Target, a GNAT superfamily N-acetyltransferase from Niveibacterium: MLHIRLMTPGDLDPVFDLQCRAHTPDYHESRAALASRFERGRQSCFVAELGHRAVAYLLAHPWAGPPPILHHALPKLVMPDHLFLHDLAVLPEARGAGAAAALISALEKHCRRAGFGEIRLVALVDAVSFWQRRGWKPLGGVTLDRSYGVGARLKTRAVGG

Starting binder, a nanobody of 121 residues: QVQLVESGGGLVQAGGSLRLSCAASGFTIKDYNPYWYRQAPGKEREWVAAILPLYGIARYADSVKGRFTISRDNAKNTVYLQMNSLKPEDTAVYYCNVEDYKNYENAEEYWGQGTQVTVSA

Co-folded model of the target and the binder:
């Protein structure tokens, strides 16, 4: 019933629409900003489907250094050393179907196989406990761009030991 | 009749080199992520190297970085592992593995039978 698959270019419009329905307006990014992350993360972006309908997505990409600025296209990358989980969104009507856990599991499998060793993310203030319960720990020593909002926290999780 | 066949293993002195080959038949290697793993006696299988075509990069375990190079030849449908500056700790059965990166939930994954590499002191 729940089906996880790799995101394709044809998914950009559905994912753009999905983010608008799943996130508050402050976090609605342009299609170009989302496309930039997809293009960087061609092997690390996933869609969850119920009955052939996309109900959730995860966007992640190889990265190095501090988190990228939200809303902006990604700059060129030199020598990535981790995966950055940019966004995870689940439609309200699909909540409780295990989509978030399945998408995170897909990313973790990819991270292990690709040899990156860790996944980093910026947890928004309302999501800090969500990520802490899933094993993401604070990563200090980095000033976050203001685009992430007050109370956002950079977190990391080791993958594959 | 999908198959991966590793070759090129053997006995070599420390400091020496070997090149492992992994020939694929029944599918096109270009459409997959190729990997090398190894397993020493009594130990768990260890990730060694990967090619990630859609990122355009190769990744290596810290223990082999700078000494091993993964590559592929799409025309020959073959993946390689060039192993230089070999150490006794590199002694293991080396496995070629490929994973279809296009269909995650039902991703096809194939393993070879392995080739023995033994590095003498």
């Amino acid at each position: 019933m729940l089906h996880i698959r790799l995101m394709t270019p044809g998914d950009l419009d559905p994912v753009f629409d999905l983010q608008c329905r799943a996130h508050t307006p402050d976090y609605h990014e342009s299609r170009a900003a989302l496309a930039s992350r997809f293009e960087r993360g061609r092997q690390s972006c996933f869609v969850a489907e119920l009955g052939h309908r996309a109900v959730a997505y995860l966007l992640a990409h190889p990265w190095a250094g501090p988190p990228p600025i939200l809303h902006h296209a990604l700059p060129k990358l030199v020598m990535p050393d981790h995966l950055f989980l940019h966004d995870l969104a689940v439609l309200p009507e699909a909540r409780g179907a295990g989509a978030a856990a399945a998408l995170i599991s897909a990313l973790e499998k990819h991270c292990r196989r690709a040899g990156f060793g860790e996944i980093r993310l910026v947890a928004l203030v309302d999501a800090v406990s969500f990520w802490q319960r899933r094993g993401w720990k604070p990563l200090g020593g980095v000033t976050l761009d203001r685009s992430y909002g007050v109370g956002a926290r950079l977190k990391t999780r080791a993958v594959g030991g | 009749q999908v198959q991966l066949v590793e070759s090129g293993g053997g006995l070599v002195q420390a400091g020496g080199s070997l090149r492992l080959s992994c020939a694929a038949s029944g599918f096109t290697i270009k459409d997959y992520n190729p990997y090398w793993y190894r397993q020493a006696p009594g130990k768990e299988r260890e990730w060694v190297a990967a090619i990630l075509p859609l990122y355009g990069i190769a990744r290596y375990a810290d223990s082999v970085k700078g000494r091993f190079t993964i590559s592929r030849d799409n025309a020959k449908n073959t993946v390689y592992l060039q192993m230089n500056s070999l150490k006794p700790e590199d002694t293991a059965v080396y496995y070629c593995n490929v994973e279809d990166y296009k269909n995650y939930e039902n991703a096809e994954e194939y393993w070879g039978q392995g080739t023995q590499v033994t590095v003498s002191a």

The site centred on a target helix bearing Ala106, Lys109, His110, Arg113 and Ala114, which led into a loop at Gly115 and Phe116. Nearby lay the Gly41–Gln43 loop and strands carrying His3, Ile4 and Phe46. The nanobody, numbered sequentially here, met this surface with all three CDRs and with framework residues Tyr37 and Trp47. Every structure, gain, loss and tie described is a computational estimate, not a measurement. Each variant was made from the best design so far, called the template, and compared with it.

The first mutation, Glu109→Tyr, replaced a CDR3 residue that formed a salt bridge with the target's Arg113. It was predicted to leave binding about unchanged and was not kept. The tyrosine rested against Arg113, and this contact may have offset the lost charge pair, especially as the binder's Glu99 also supplied a carboxylate there.

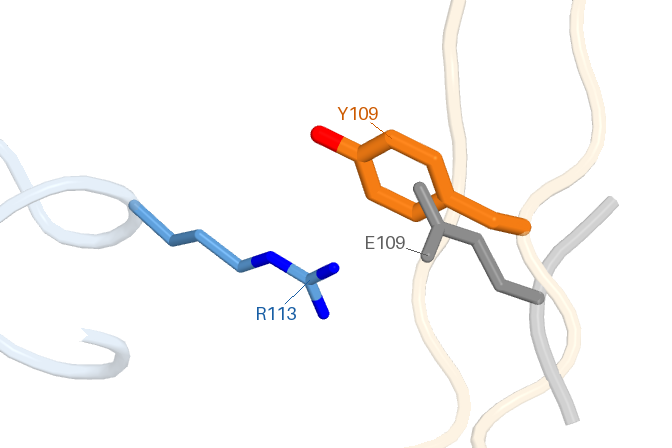
Glu109→Tyr beside Arg113, with the old side chain gray, the new one orange and the target blue. Each close-up shows one of several predicted models, with close polar atoms joined by dashes; some don't hold up in repeat predictions, and the text doesn't count them.

Tyr55→Leu and Arg59→Ile were made together in CDR2. Tyr55 had hydrogen-bonded to the target's Ser44 and His110 while touching Gly41, Gln43, Pro62 and Phe116. Arg59 had bonded to the backbone of Pro80 and Gly115 and lain against Ala114 and Phe116. In this variant, predicted binding was far weaker than in the template, and no reliable complex emerged. Neither aliphatic side chain can form hydrogen bonds, but their separate effects were unresolved.

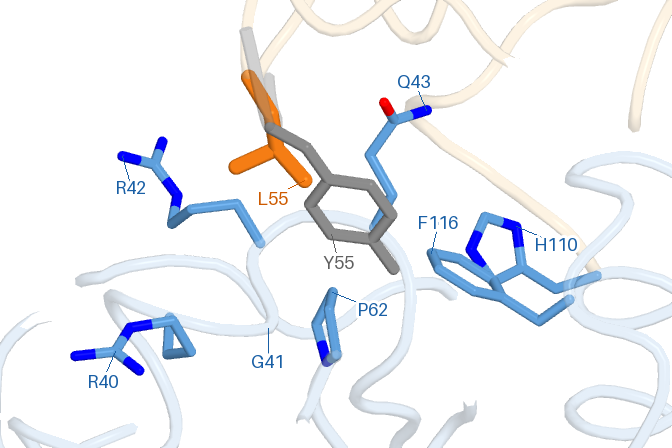
Tyr55→Leu, overlaid on the earlier pose, near target Gly41, Gln43, Pro62 and His110.

Tyr35→Trp enlarged a CDR1 ring that lay against the target's Arg113. With this mutation, binding was expected to be much poorer. The nanobody could not be placed with confidence, perhaps because the indole crowded an arginine already surrounded by binder side chains.

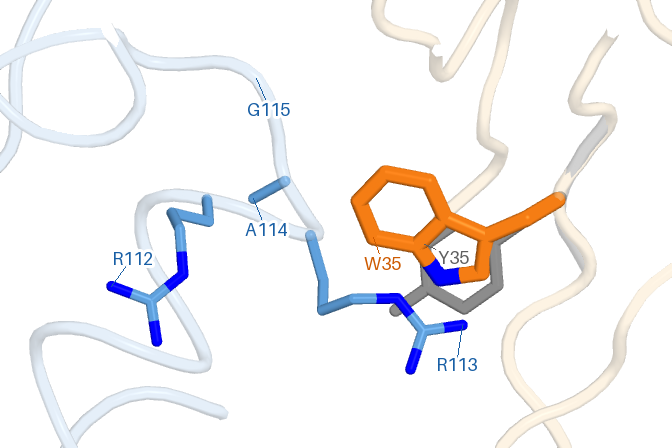
Tyr35→Trp, overlaid on the earlier pose, beside target residues Arg112 to Gly115.

Leu52→Val shortened a CDR2 side chain in contact with the target's Ala114. The mutation severely compromised predicted affinity, leaving the binding geometry uncertain. Valine branches closer to the backbone and may have been unable to reach the small alanine.

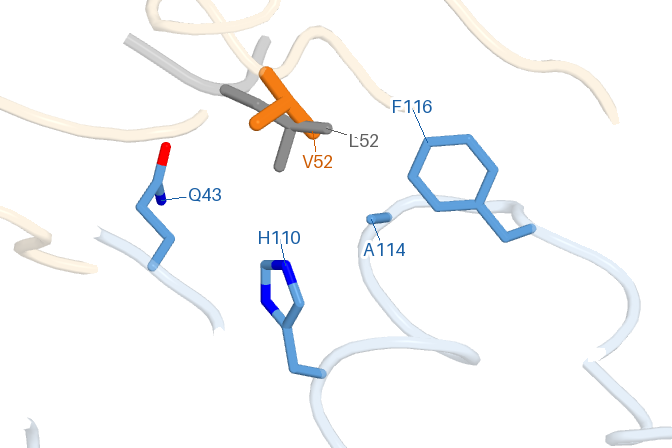
Leu52→Val with target Gln43, His110, Ala114 and Phe116.

Leu52→Tyr was combined with Tyr55→Asp, altering both the contact with the target's Ala114 and the ring that bonded to Ser44 and His110. Modelled recognition deteriorated sharply, and no dependable arrangement was found. A hydroxyl at position 52 might have suited the nonpolar contact poorly, but neither mutation could be blamed individually.

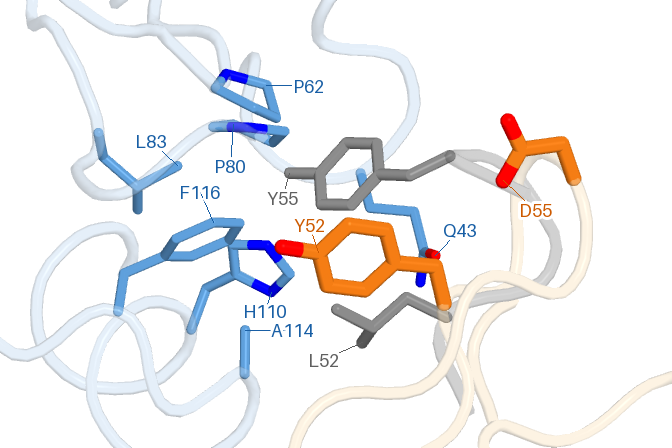
Leu52→Tyr and Tyr55→Asp, overlaid on the earlier pose, near target Gln43, His110, Ala114 and Phe116.

In CDR3, Tyr104→Glu replaced a ring that touched the target's Ile4, Phe46, Ala106 and Lys109. The computed outcome was a steep decline, without a credible complex. Despite the nearby lysine, this patch was largely hydrophobic, and burying a carboxylate there was probably costly.

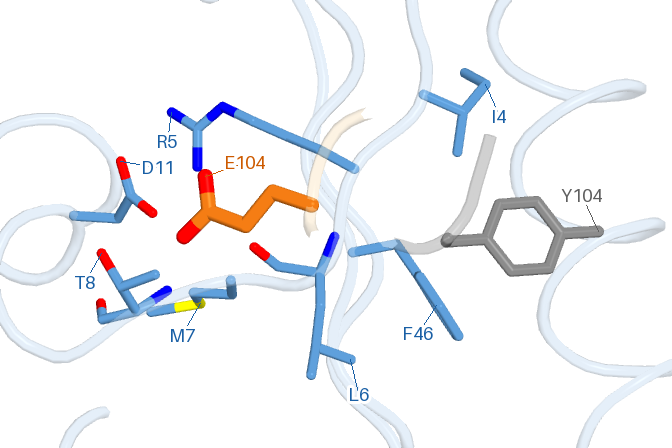
Tyr104→Glu, overlaid on the earlier pose, near target Ile4, Leu6, Asp11 and Phe46.

Tyr55→Asn, made alone, exchanged the ring lying between the target's Gln43 loop and His110 for a small amide. It greatly weakened predicted binding, and the nanobody's position became uncertain. Asparagine apparently offered too little in return for the tyrosine's contacts.

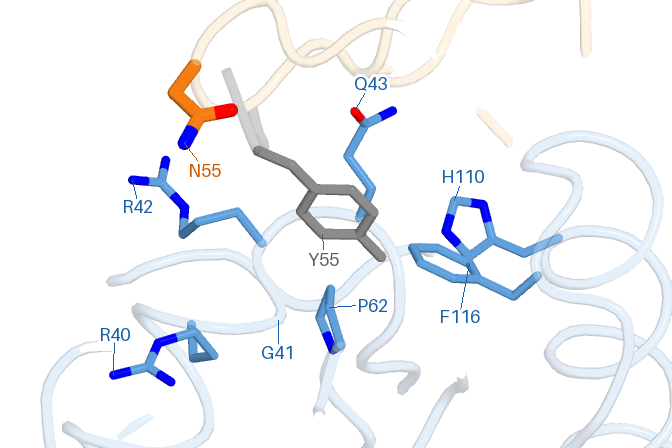
Tyr55→Asn, overlaid on the earlier pose, near target Gly41, Gln43, Pro62 and His110.

Ile57→Glu and Arg59→Gly changed neighbouring CDR2 positions. Ile57 had only grazed the target's Pro80 and Phe116, whereas Arg59 had bonded to the backbone at Pro80 and Gly115. The variant's modelled association was far weaker than the template's and yielded no trustworthy structure. Losing the arginine's bonds was a plausible cause, as was placing a charge beside nonpolar residues.

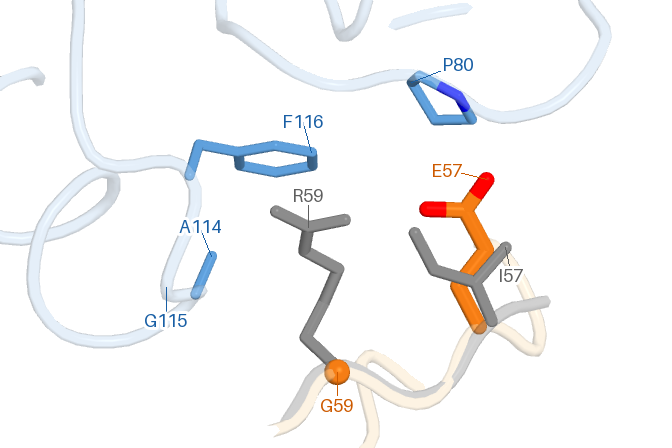
Ile57→Glu and Arg59→Gly, overlaid on the earlier pose, with target Pro80, Ala114, Gly115 and Phe116.

Tyr35→Phe and Tyr104→Phe removed the hydroxyls from the ring against the target's Arg113 and the ring on the Ile4–Phe46 patch. With both made, binding was expected to be comparable, and the template stood. Phe35 still lay against Arg113, while Phe104 retained Phe46, Ala106 and Lys109 but lost Ile4. Neither hydroxyl appeared essential.

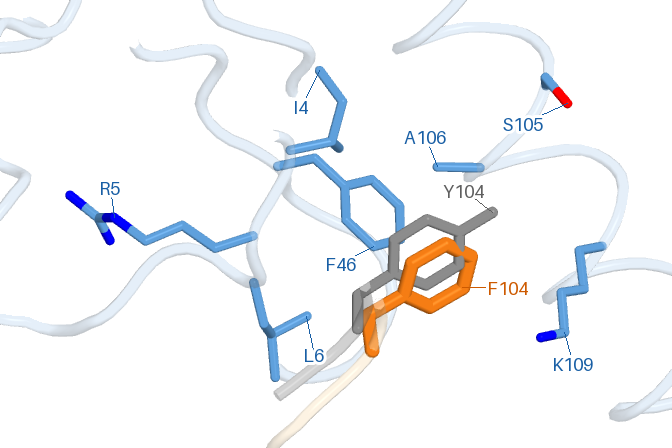
Tyr104→Phe with target Ile4, Phe46, Ala106 and Lys109.

Tyr55→Lys was paired with Tyr101→Pro in CDR3. Both tyrosines had touched the target's Gln43, and Tyr55 had also bonded to Ser44 and His110. The mutations sharply reduced predicted affinity, and no convincing complex formed. Lysine may have been repelled near the target's Arg40 and Arg42, or proline may have distorted CDR3.

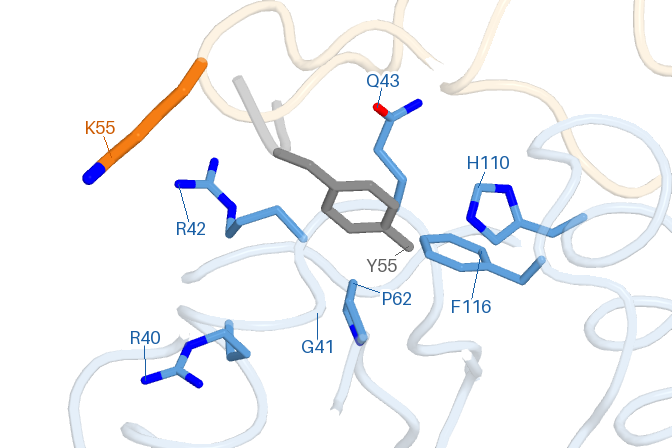
Tyr55→Lys, overlaid on the earlier pose, near target Arg40, Arg42, Gln43 and His110.

Glu99→Arg reversed the charge of a CDR3 residue that formed salt bridges with the target's Lys109 and Arg113. Computed recognition deteriorated greatly, with no well-defined binding mode. The likely reason was that attraction to this basic pair had become repulsion.

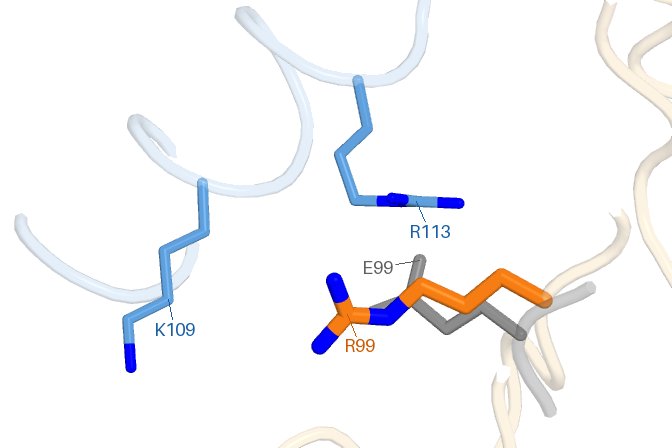
Glu99→Arg with target Lys109 and Arg113.

Leu52→Asn put a polar group of similar size where leucine had met the target's Ala114. The predicted result was a large decline, and the complex could not be reliably modelled. An amide would presumably have shed water there without gaining a bond from the alanine's methyl group.

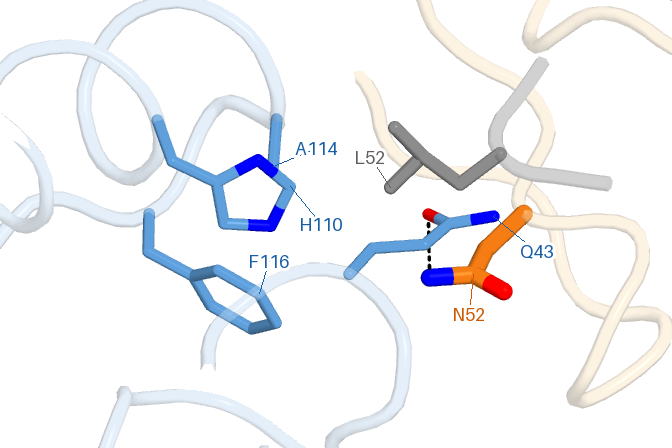
Leu52→Asn with target Gln43, His110, Ala114 and Phe116.

Glu105→Asp shortened a CDR3 acid that touched the target's His3 and Ile4, hydrogen-bonding to the histidine and to the Ile4 backbone. The mutation strengthened predicted binding, and the variant became the template. Asp105 preserved those contacts, and the binder's Lys102 gained a main-chain hydrogen bond with the target's Leu6, although Tyr101 lost touch with Gln43. The shorter side chain may have drawn CDR3 closer to the target strand.

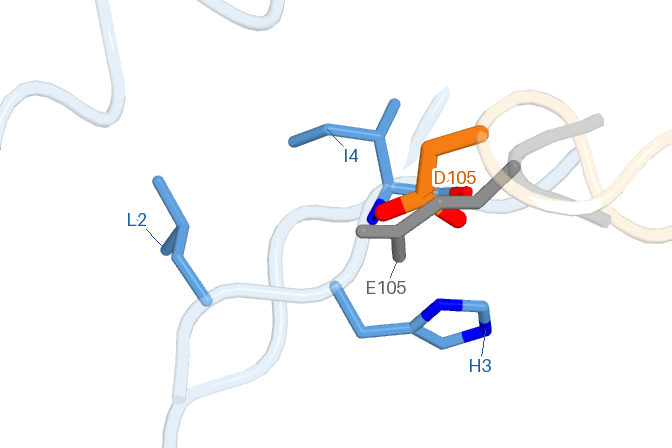
Glu105→Asp with target Leu2, His3 and Ile4.

Tyr104→Val followed. In the new template, the tyrosine touched the target's Phe46, Ala106 and Lys109 and shared a main-chain hydrogen bond with Ile4. Modelled binding was stronger than in that template, so Val104 was carried forward with Asp105. Valine gave up the helix contacts and the hydrogen bond and settled against Ile4, Arg5 and Phe46. The position thus seemed to need a nonpolar group rather than a ring, and a β-branched residue may have suited the neighbouring strand.

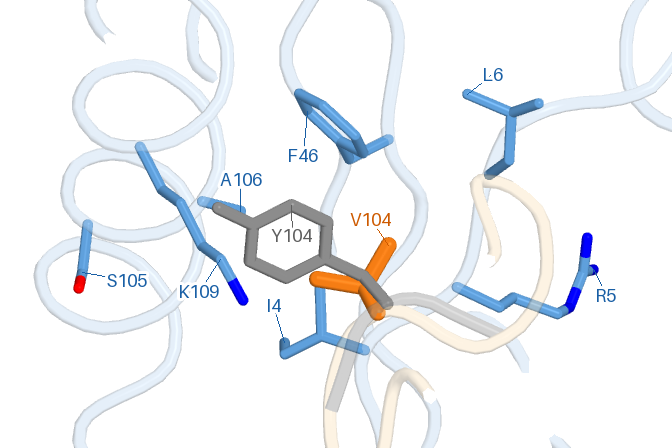
Tyr104→Val with target Ile4, Arg5, Phe46, Ala106 and Lys109.

Tyr35→His placed a smaller, more polar ring at the contact with the target's Arg113. Binding was expected to be much poorer. His35 did touch and hydrogen-bond to the arginine, and Tyr55 gained a bond to the Ser44 backbone. However, Tyr37 lost its bond to Arg113, Leu54 its backbone bond to Gln43, and Glu99 its salt bridge with Lys109. The local gain apparently came at the expense of the surrounding network.

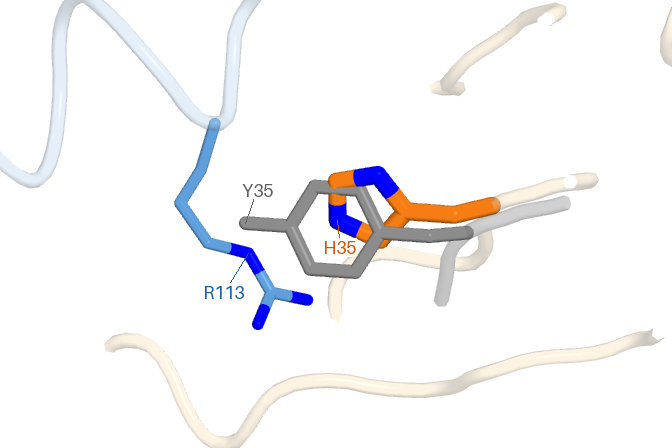
Tyr35→His with target Arg113.

Leu52→Arg introduced a long, charged side chain at the contact with the target's Ala114. It badly compromised predicted affinity and left the nanobody without an assured placement. The guanidinium was probably ill suited to a nonpolar spot close to Arg113.

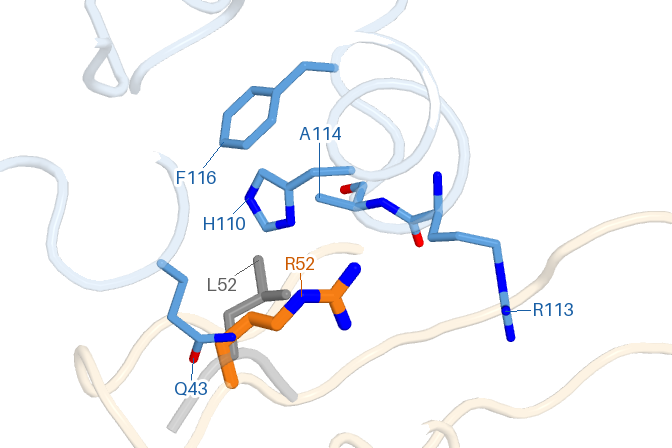
Leu52→Arg, overlaid on the earlier pose, near target His110, Arg113, Ala114 and Phe116.

Tyr55→Asp was next combined with Asp100→Glu. Tyr55 still spanned the target's Gln43 loop, Pro62, His110 and Phe116, whereas Asp100 in CDR3 had no persistent target contact. Predicted recognition improved, and both mutations entered the template. Asp55 touched Gln43 and hydrogen-bonded to the backbone of Arg42 and Gln43, while the binder's Leu52 gained His110 and Phe116, previously contacted by the tyrosine. Glu100 made no lasting contact, although its contribution was not isolated.

A carboxylate may have suited this arginine-bearing loop better than the neutral asparagine had. The earlier Asp55 variant had lacked Leu52, which might explain its different outcome, but its CDR3 had differed as well.

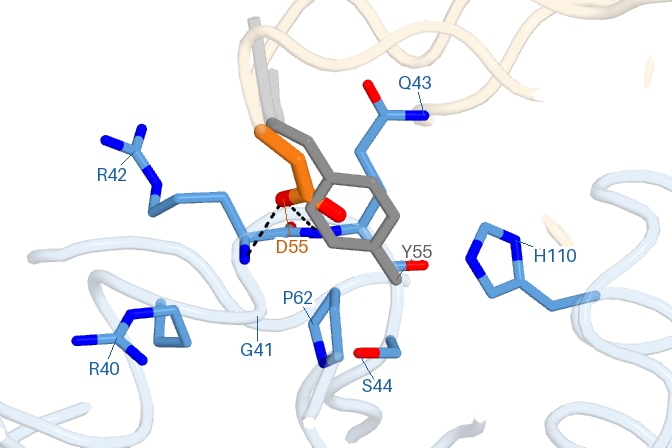
Tyr55→Asp with target Arg40, Arg42, Gln43, Ser44 and His110.

Leu52→Phe enlarged the side chain that now touched the target's His110, Ala114 and Phe116. The computed outcome was essentially no change, and leucine was retained. Phe52 kept His110 and Ala114 and exchanged Phe116 for Gln43. Elsewhere, Asp55 took over the Arg42 contact from Leu54, Arg59 bonded to the Ala114 backbone, and Val104 gained a main-chain bond with Ile4. A larger hydrophobe was evidently tolerated, at least with a small residue at position 55.

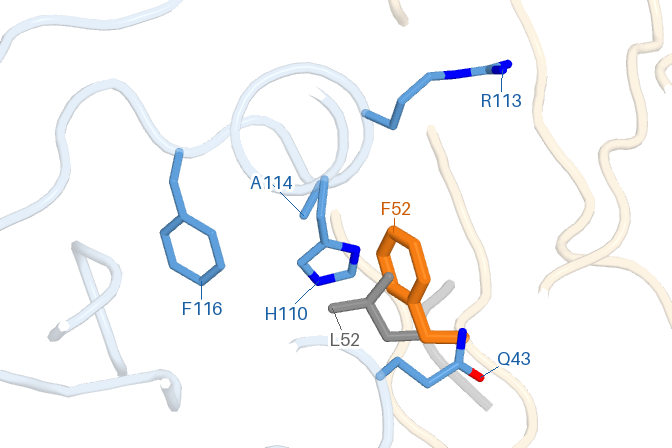
Leu52→Phe with target Gln43, His110, Ala114 and Phe116.

The best design carried Tyr55→Asp, Asp100→Glu, Tyr104→Val and Glu105→Asp. It had a confidently modelled interface and was predicted to bind far better than the starting nanobody.

Its sequence: QVQLVESGGGLVQAGGSLRLSCAASGFTIKDYNPYWYRQAPGKEREWVAAILPLDGIARYADSVKGRFTISRDNAKNTVYLQMNSLKPEDTAVYYCNVEEYKNVDNAEEYWGQGTQVTVSA

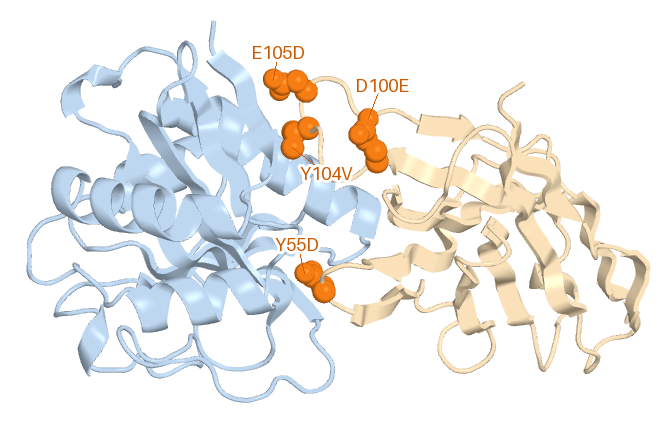
The final complex, with the target pale blue, the binder pale orange and the side chains that differ from the start as orange spheres.

The predictions favored a binder that surrounded the target's Arg113, with an acid at position 99 that also reached Lys109 and tyrosine or phenylalanine at 35. Tyr37, Trp47 and Asn97 added hydrogen bonds but were never varied, while the salt bridge from binder position 109 was replaceable. The patch around Ala114 favored a sufficiently long hydrophobe at 52, either leucine or, alongside Asp55, phenylalanine. The Arg42–Gln43 backbone was well served by Asp55 in the presence of Leu52 and the revised CDR3. Arg59 appeared worth keeping for its bonds to the target backbone, though it was never mutated alone. Along the His3–Arg5 strand and Phe46, the preference was for a compact hydrophobe at 104 and a short acid at 105.

The predictions disfavored positive charge at 99, an acid at 104, tryptophan or histidine at 35, asparagine at 55, and a shorter, polar or charged side chain at 52.